A tryptophan on a β-strand, flanked by a glycine–leucine loop and not far from the chain's end, marked this site on a Capnocytophaga hydrolase. The binder was a nanobody. All structures were models, and computation rather than experiment decided whether an edit strengthened binding, weakened it or left it alone.

Target: MKRFKWPLLLLVIGALGVACKNKGEALPPTEVQDTPAALSAERLQDSIQKLSDELAEERYFDIRFNEDSRYFFHENGIDDPEEFVRQQLMATNVTKDENHPLISYRPRRNAKFQINKIKLLNHRWVICDFSDGLDWGELLIKMTLNDDKTLSFDVLDQTLYVSEQKP

Starting nanobody: QVQLQESGGGLVQAGGSLRLSCVASGRTFILQRVVWFRQAPGKERKFVAAINDNIVNYAESVKGRFTISRDNAKNTVHLQMNSLKPEDTAVYYCHSINKITFDEYWGKGTQVTVSS

Backbone model:
């Protein structure tokens, strides 16, 4: 049971212009005047609002707040989707072949491209970067969960960025 | 602008060790990708080792003897050189690139001399 001490609290909040101060804050709802402290508070509130709006935009596509993706993984017995995907993507780095199985580009010199960091977008798509230490690129990958609970990766697109410096 | 600075070079006997460091001036440029090159007098500059985030790459001639690493807290890249040989004698340069702008940065070099 919540008990508010009620209208006085609401009056204080809703009637900043009717504050008990005996100077200049009488009847009109008081917009905060341009004092140094008031400007600082206004700038801080503007910054908080902007950060809140930016956070809401970031969260819109965040897999942790995507109920369909969370449900998909949970129903398949996967409690940690990001780690599940990361481990299987990183396993593709372990190869004896000259070329990485997912990366169409050839490294310059005696090196191998390796997947580095990943971002799981949802239950269908993951993005990652790769490098051989010298050059780097990015992959856009579609995932399929197989019946044996392994992932198949289909590279939809990839890009390579090269240094001008030649080894 | 960003400037790279190498340190840790010097004179060492064959079989010895040196640790080179590469730092960037200013705090706005993060050393994520660094390539070490070396140049002996009268010779072409040659690749030694590279690091991009946590992925490393070594020239065949230094594999197993040299280790490249990144210290994020100090924004520094190190080249640990063990089991040094006279043929490792050279000026060692670090190189980096801004991954967004593709601006390239070079250090001025540090001398490594390995005596027999």
């Amino acid at each position: 049971m919540k008990r508010f001490k009620w209208p006085l609290l609401l009056l204080v909040i809703g009637a900043l212009g009717v504050a008990c101060k005996n100077k200049g804050e009488a009847l009109p709802p008081t917009e905060v005047q341009d004092t140094p402290a008031a400007l600082s508070a206004e700038r801080l509130q503007d910054s908080i609002q902007k950060l809140s709006d930016e956070l809401a935009e970031e969260r819109y596509f965040d897999i942790r707040f995507n109920e369909d993706s969370r449900y998909f993984f949970h129903e398949n017995g996967i409690d940690d989707p990001e780690e599940f995907v990361r481990q299987q993507l990183m396993a593709t780095n372990v190869t004896k072949d000259e070329n990485h199985p997912l990366i169409s580009y050839r490294p310059r010199r005696n090196a191998k491209f390796q997947i580095n960091k990943i971002k799981l977008l949802n239950h269908r798509w993951v993005i990652c970067d790769f490098s051989d230490g010298l050059d780097w690129g990015e992959l856009l990958i579609k995932m399929t969960l197989n019946d044996d609970k392994t992932l198949s990766f289909d590279v939809l697109d990839q890009t390579l960025y090269v240094s001008e410096q030649k080894p | 602008q960003v400037q790279l600075q190498e340190s840790g070079g010097g004179l060492v006997q064959a079989g010895g060790s040196l640790r080179l460091s590469c730092v960037a001036s200013g705090r706005t440029f993060i050393l994520q990708r660094v390539v070490w090159f070396r140049q002996a007098p009268g010779k072409e500059r040659k690749f030694v080792a590279a690091i991009n985030d946590n992925i490393v790459n070594y020239a065949e001639s230094v594999k197993g003897r040299f280790t490249i690493s990144r210290d994020n807290a100090k924004n520094t890249v190190h080249l640990q050189m063990n089991s040094l040989k006279p043929e490792d004698t050279a000026v060692y340069y670090c190189h980096s690139i801004n991954k967004i702008t593709f601006d390239e940065y070079w250090g001025k070099g540090t001398q490594v001399t390995v005596s027999s």

Numbering ran sequentially along each chain, not by an antibody scheme. Each mutant was built from the reference, the best design so far.

The first mutant combined R33S and N57V. In the binder's CDR1, Arg33 had hydrogen-bonded to the backbone of target Leu134 and rested on Trp136; in CDR2, Asn57 had bonded to the backbone of target Asp132. Predicted binding suffered greatly, and no reliable complex emerged. Serine may have been too short, and valine's side chain cannot hydrogen-bond.

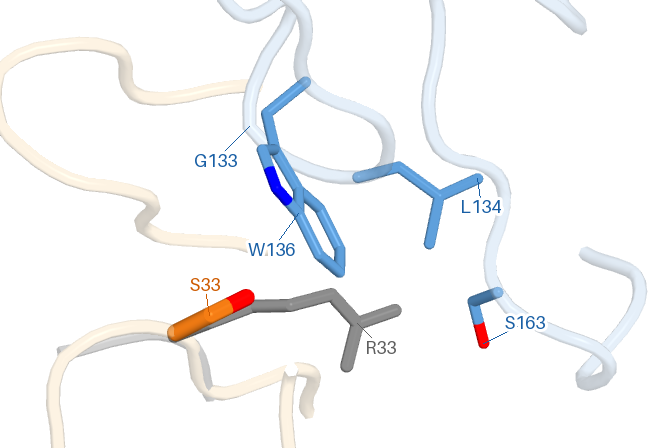
R33S overlaid on the reference pose near Leu134 and Trp136, with the old side chain gray, the new orange and target residues blue. Here and below, any dashes link polar atoms that lie close in one sampled model; the text counts only contacts that most of the models share.

R33I came with I51Y, at a CDR2 position that only grazed target Gly133. Put simply, this binder was predicted to stick far less tightly. Its placement was uncertain, but isoleucine could not have replaced arginine's hydrogen bond, and tyrosine may have crowded the loop.

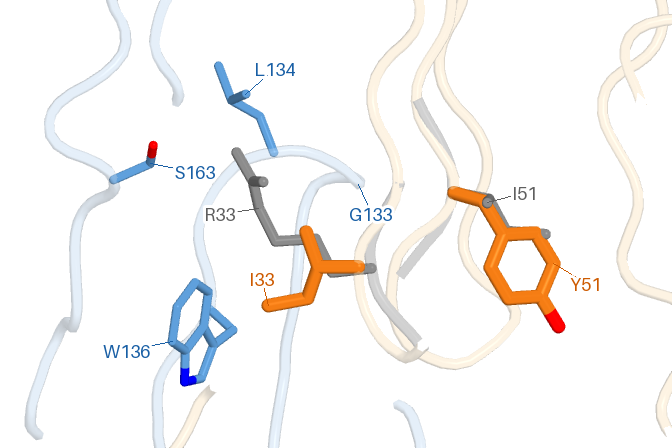
R33I and I51Y overlaid on the reference pose near Gly133, Leu134 and Trp136.

A50S and F102L altered CDR2's Ala50, which lay against target Gly133, and CDR3's Phe102, which met target Trp136 and Tyr161. The complex was expected to form much less readily and could not be modelled convincingly. Losing a ring between aromatic partners was one plausible cause.

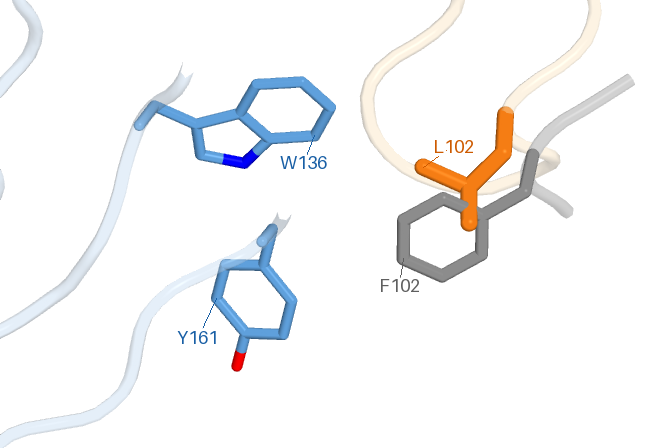
F102L beside Trp136 and Tyr161.

Next came D53P and E104D. Asp53 in CDR2 had hydrogen-bonded to target Asn116 and paired with Lys117; Glu104 in CDR3 had bonded to the backbone of target Glu164, despite their like charges. The computed consequence was a large loss, with no dependable binding geometry. Proline may have distorted CDR2, while aspartate retained the negative charge.

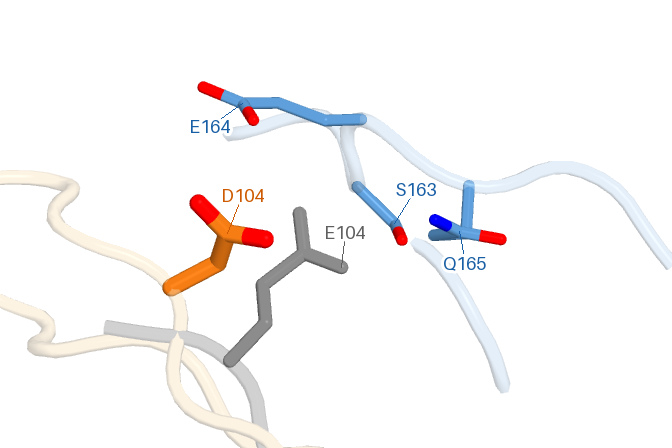
E104D near Ser163, Glu164 and Gln165.

N52D was paired with E104K. Asn52 in CDR2 had hydrogen-bonded to target Ser131 and touched Gly133. Placed in the reference, the edits shifted predicted binding favorably, and both were kept. Asp52 preserved those contacts, and Lys104 formed a salt bridge with target Glu164. Turning repulsion into attraction was the likelier explanation, although neither edit was tested alone.

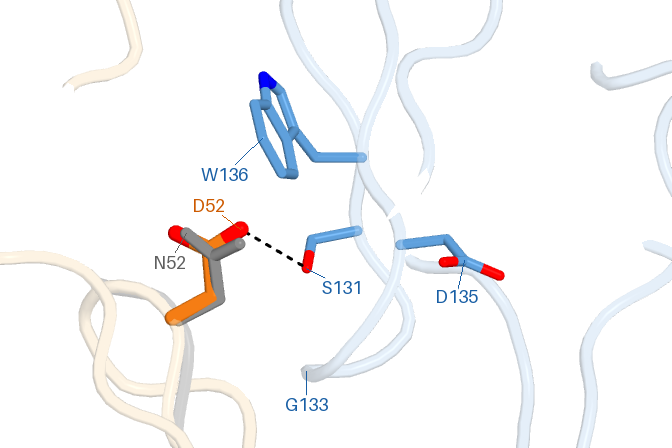
N52D beside Ser131 and Gly133.

F102L returned alongside K104W, changing the partners of the target's aromatic pair and of its Glu164. In terms of predicted binding, this was a long step backward. No trustworthy pose resulted; giving up both ring and charge probably cost more than tryptophan could supply.

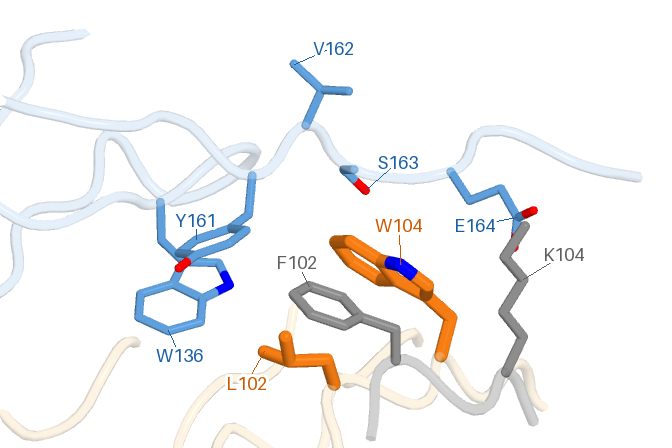
K104W and F102L near Trp136, Tyr161 and Glu164.

D52W and K99N replaced the aspartate bonded to target Ser131 and a CDR3 lysine lying on target Trp136. Computed binding deteriorated sharply, leaving the arrangement unresolved. Tryptophan may have been too bulky, and asparagine lacked lysine's reach.

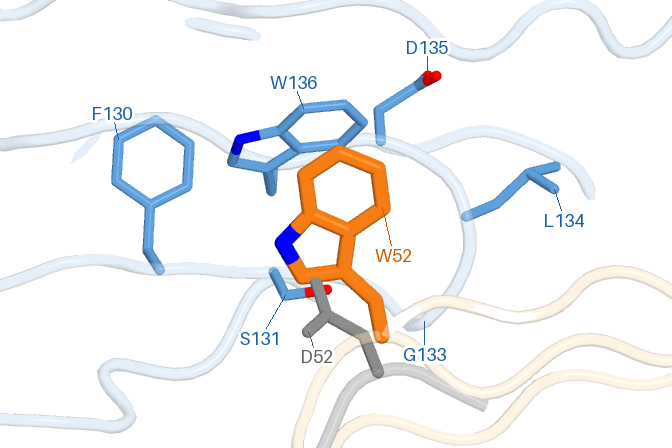
D52W overlaid on the reference pose near Ser131, Gly133 and Trp136.

N57I and F102M changed the asparagine contacting target Asp132 and Gly133 and the ring against Trp136 and Tyr161. The mutant was predicted to hold on far more weakly, without a credible docking position. Hydrophobicity alone perhaps replaced neither a hydrogen bond nor a flat aromatic face.

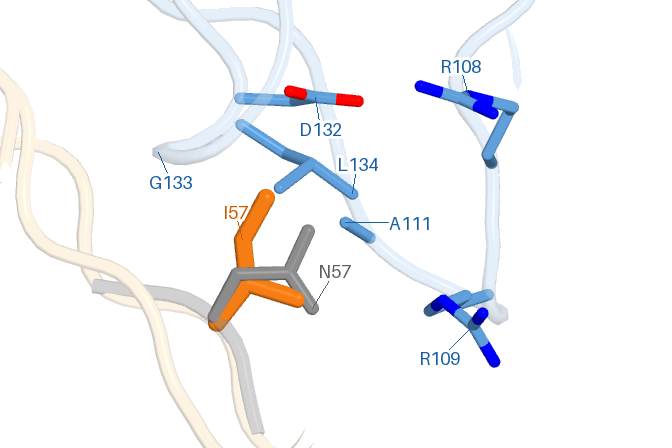
N57I overlaid on the reference pose near Asp132 and Gly133.

I55N accompanied K99E. Ile55 in CDR2 had nestled among target Gln114, Asn116, Ser131 and Asp132, and Lys99 against Trp136. Complex formation was expected to be much harder, and the model settled on no clear fit. Asparagine may have packed poorly, or glutamate may have been repelled by target Asp129.

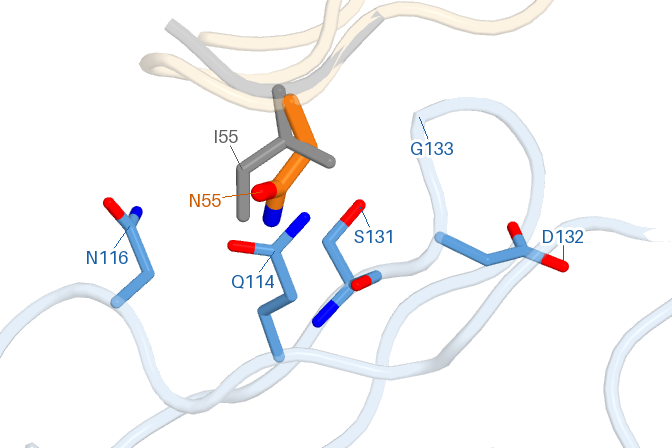
I55N overlaid on the reference pose near Gln114, Asn116, Ser131 and Asp132.

D53E lengthened the acid facing target Asn116 and Lys117, while N57I again replaced the amide bonded to target Asp132. The result was a steep predicted loss, with the interface left in doubt. Suspicion fell again on replacing Asn57, though the longer acid could also have mattered.

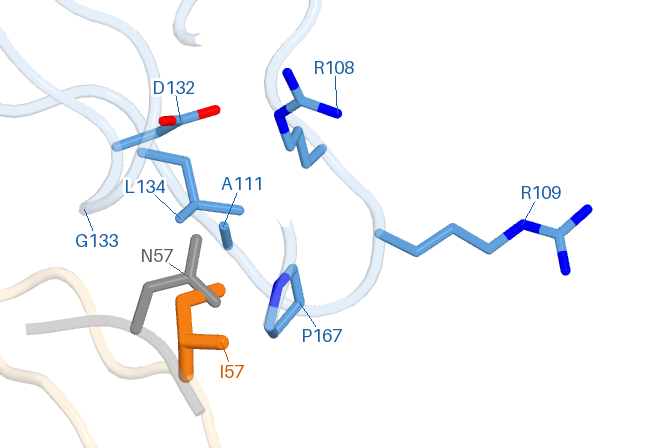
N57I near Arg109, Asp132 and Gly133.

D53N altered only the binder's contact with target Asn116 and Lys117. Introduced into the reference, it moved computed binding in a favorable direction and was retained. Asn53 lost the salt bridge but kept the hydrogen bond to Asn116, which binder Asp52 now also bonded. Removing one of two adjacent negative charges may have let CDR2 settle better.

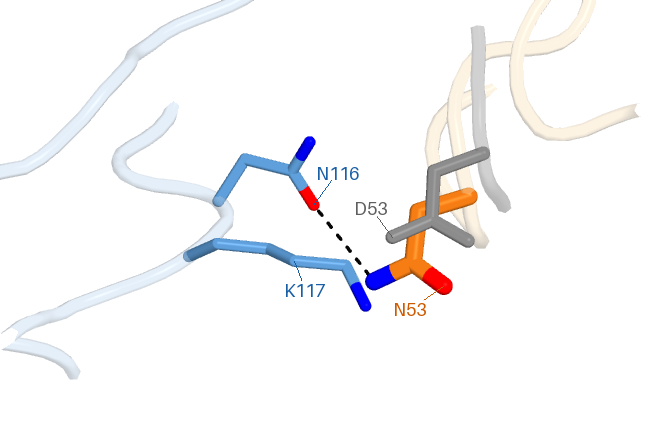
D53N beside Asn116 and Lys117.

A50F enlarged the alanine now touching target Gly133 and Leu134. For predicted binding, it was a major setback, and no well-defined complex remained. This lone edit suggested that the target's loop left little room there.

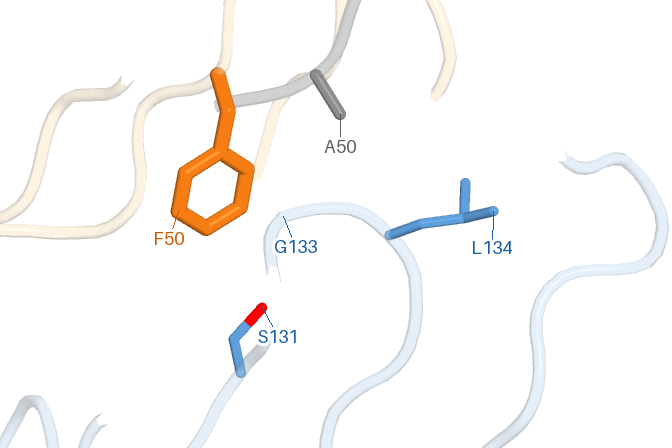
A50F near Ser131, Gly133 and Leu134.

D52H replaced the aspartate bonded to target Asn116 and Ser131. Modelled binding suffered badly. Histidine bonded to target Asp129 and touched Trp136, but the old hydrogen bonds vanished, as did binder Asn53's bond to Asn116. The larger ring apparently disrupted a polar network worth more than its new contacts.

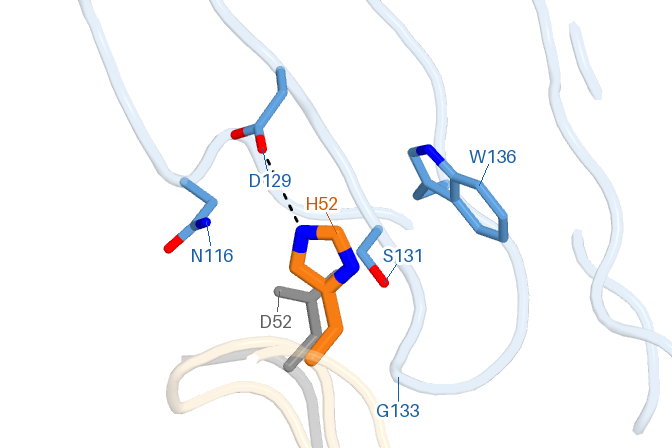
D52H among Asn116, Asp129, Ser131 and Trp136.

V35Y and N53F changed a CDR1 valine resting on target Leu134 and the asparagine bonded to target Asn116. This binder was predicted to stick less tightly. Tyr35 bonded to Leu134's backbone, Phe53 lay against Asn116 and Lys117, and binder Asp52 gained a backbone hydrogen bond with Asn116. However, position 53's hydrogen bond disappeared, Ala50 left Leu134 and Asp52 left Gly133, suggesting that added bulk displaced the loop.

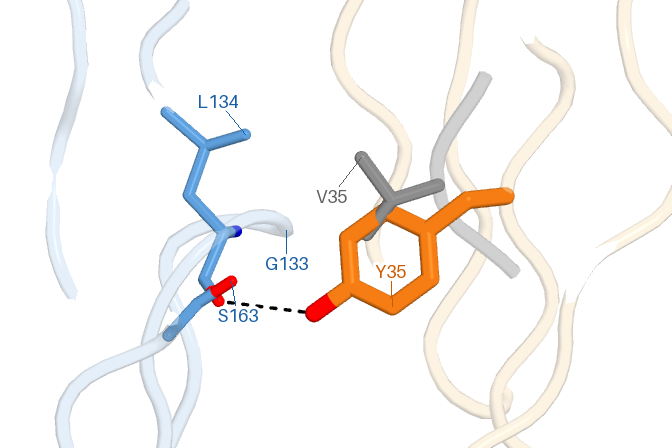
V35Y near Gly133, Leu134 and Ser163.

R33H was joined by V56T. Arg33 by then contacted target Ser163 as well as Leu134 and Trp136; Val56 in CDR2 merely brushed target Asp132. The complex was expected to form more readily, and both edits stayed. His33 preserved the backbone bond to Leu134 and the Trp136 contact, while Thr56 remained peripheral. The bond to Ser163 was lost, as was binder Asp52's to Asn116, so the contacts did not explain the gain.

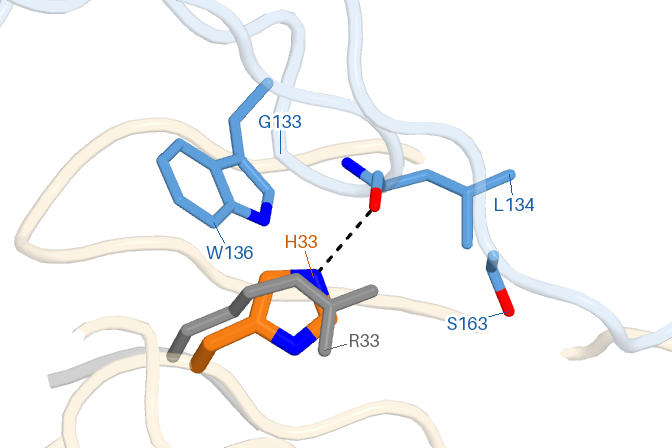
R33H beside Leu134, Trp136 and Ser163.

That mutant was the best overall, carrying R33H, N52D, D53N, V56T and E104K. Its predicted binding far surpassed the start's, although the interface was modelled with only moderate confidence.

Final nanobody: QVQLQESGGGLVQAGGSLRLSCVASGRTFILQHVVWFRQAPGKERKFVAAIDNNITNYAESVKGRFTISRDNAKNTVHLQMNSLKPEDTAVYYCHSINKITFDKYWGKGTQVTVSS

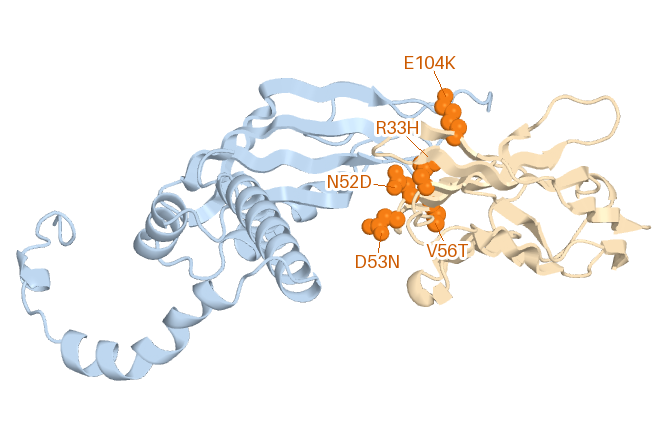
The final complex, target pale blue and binder pale orange, with side chains changed from the start as orange spheres.

The predictions favored a close fit around the target's Ser131–Trp136 segment. At binder position 33, histidine or arginine could both meet Trp136 and bond to Leu134's backbone. Small Ala50 and Val35 accommodated the loop, Ile55 packed beside it, and compact polar Asp52, Asn53 and Asn57 bonded to target Ser131, Asn116 and Asp132. In CDR3, the favored design kept aromatic Phe102 against target Trp136 and Tyr161, with Lys99 and Lys104 opposite target Asp129 and Glu164. The clearest things to avoid were bulky rings at 50 and 52, while neutral asparagine was preferred to aspartate at 53. Paired edits argued more tentatively against hydrophobic residues at 57, losing the ring at 102, and acids at 99 or 104.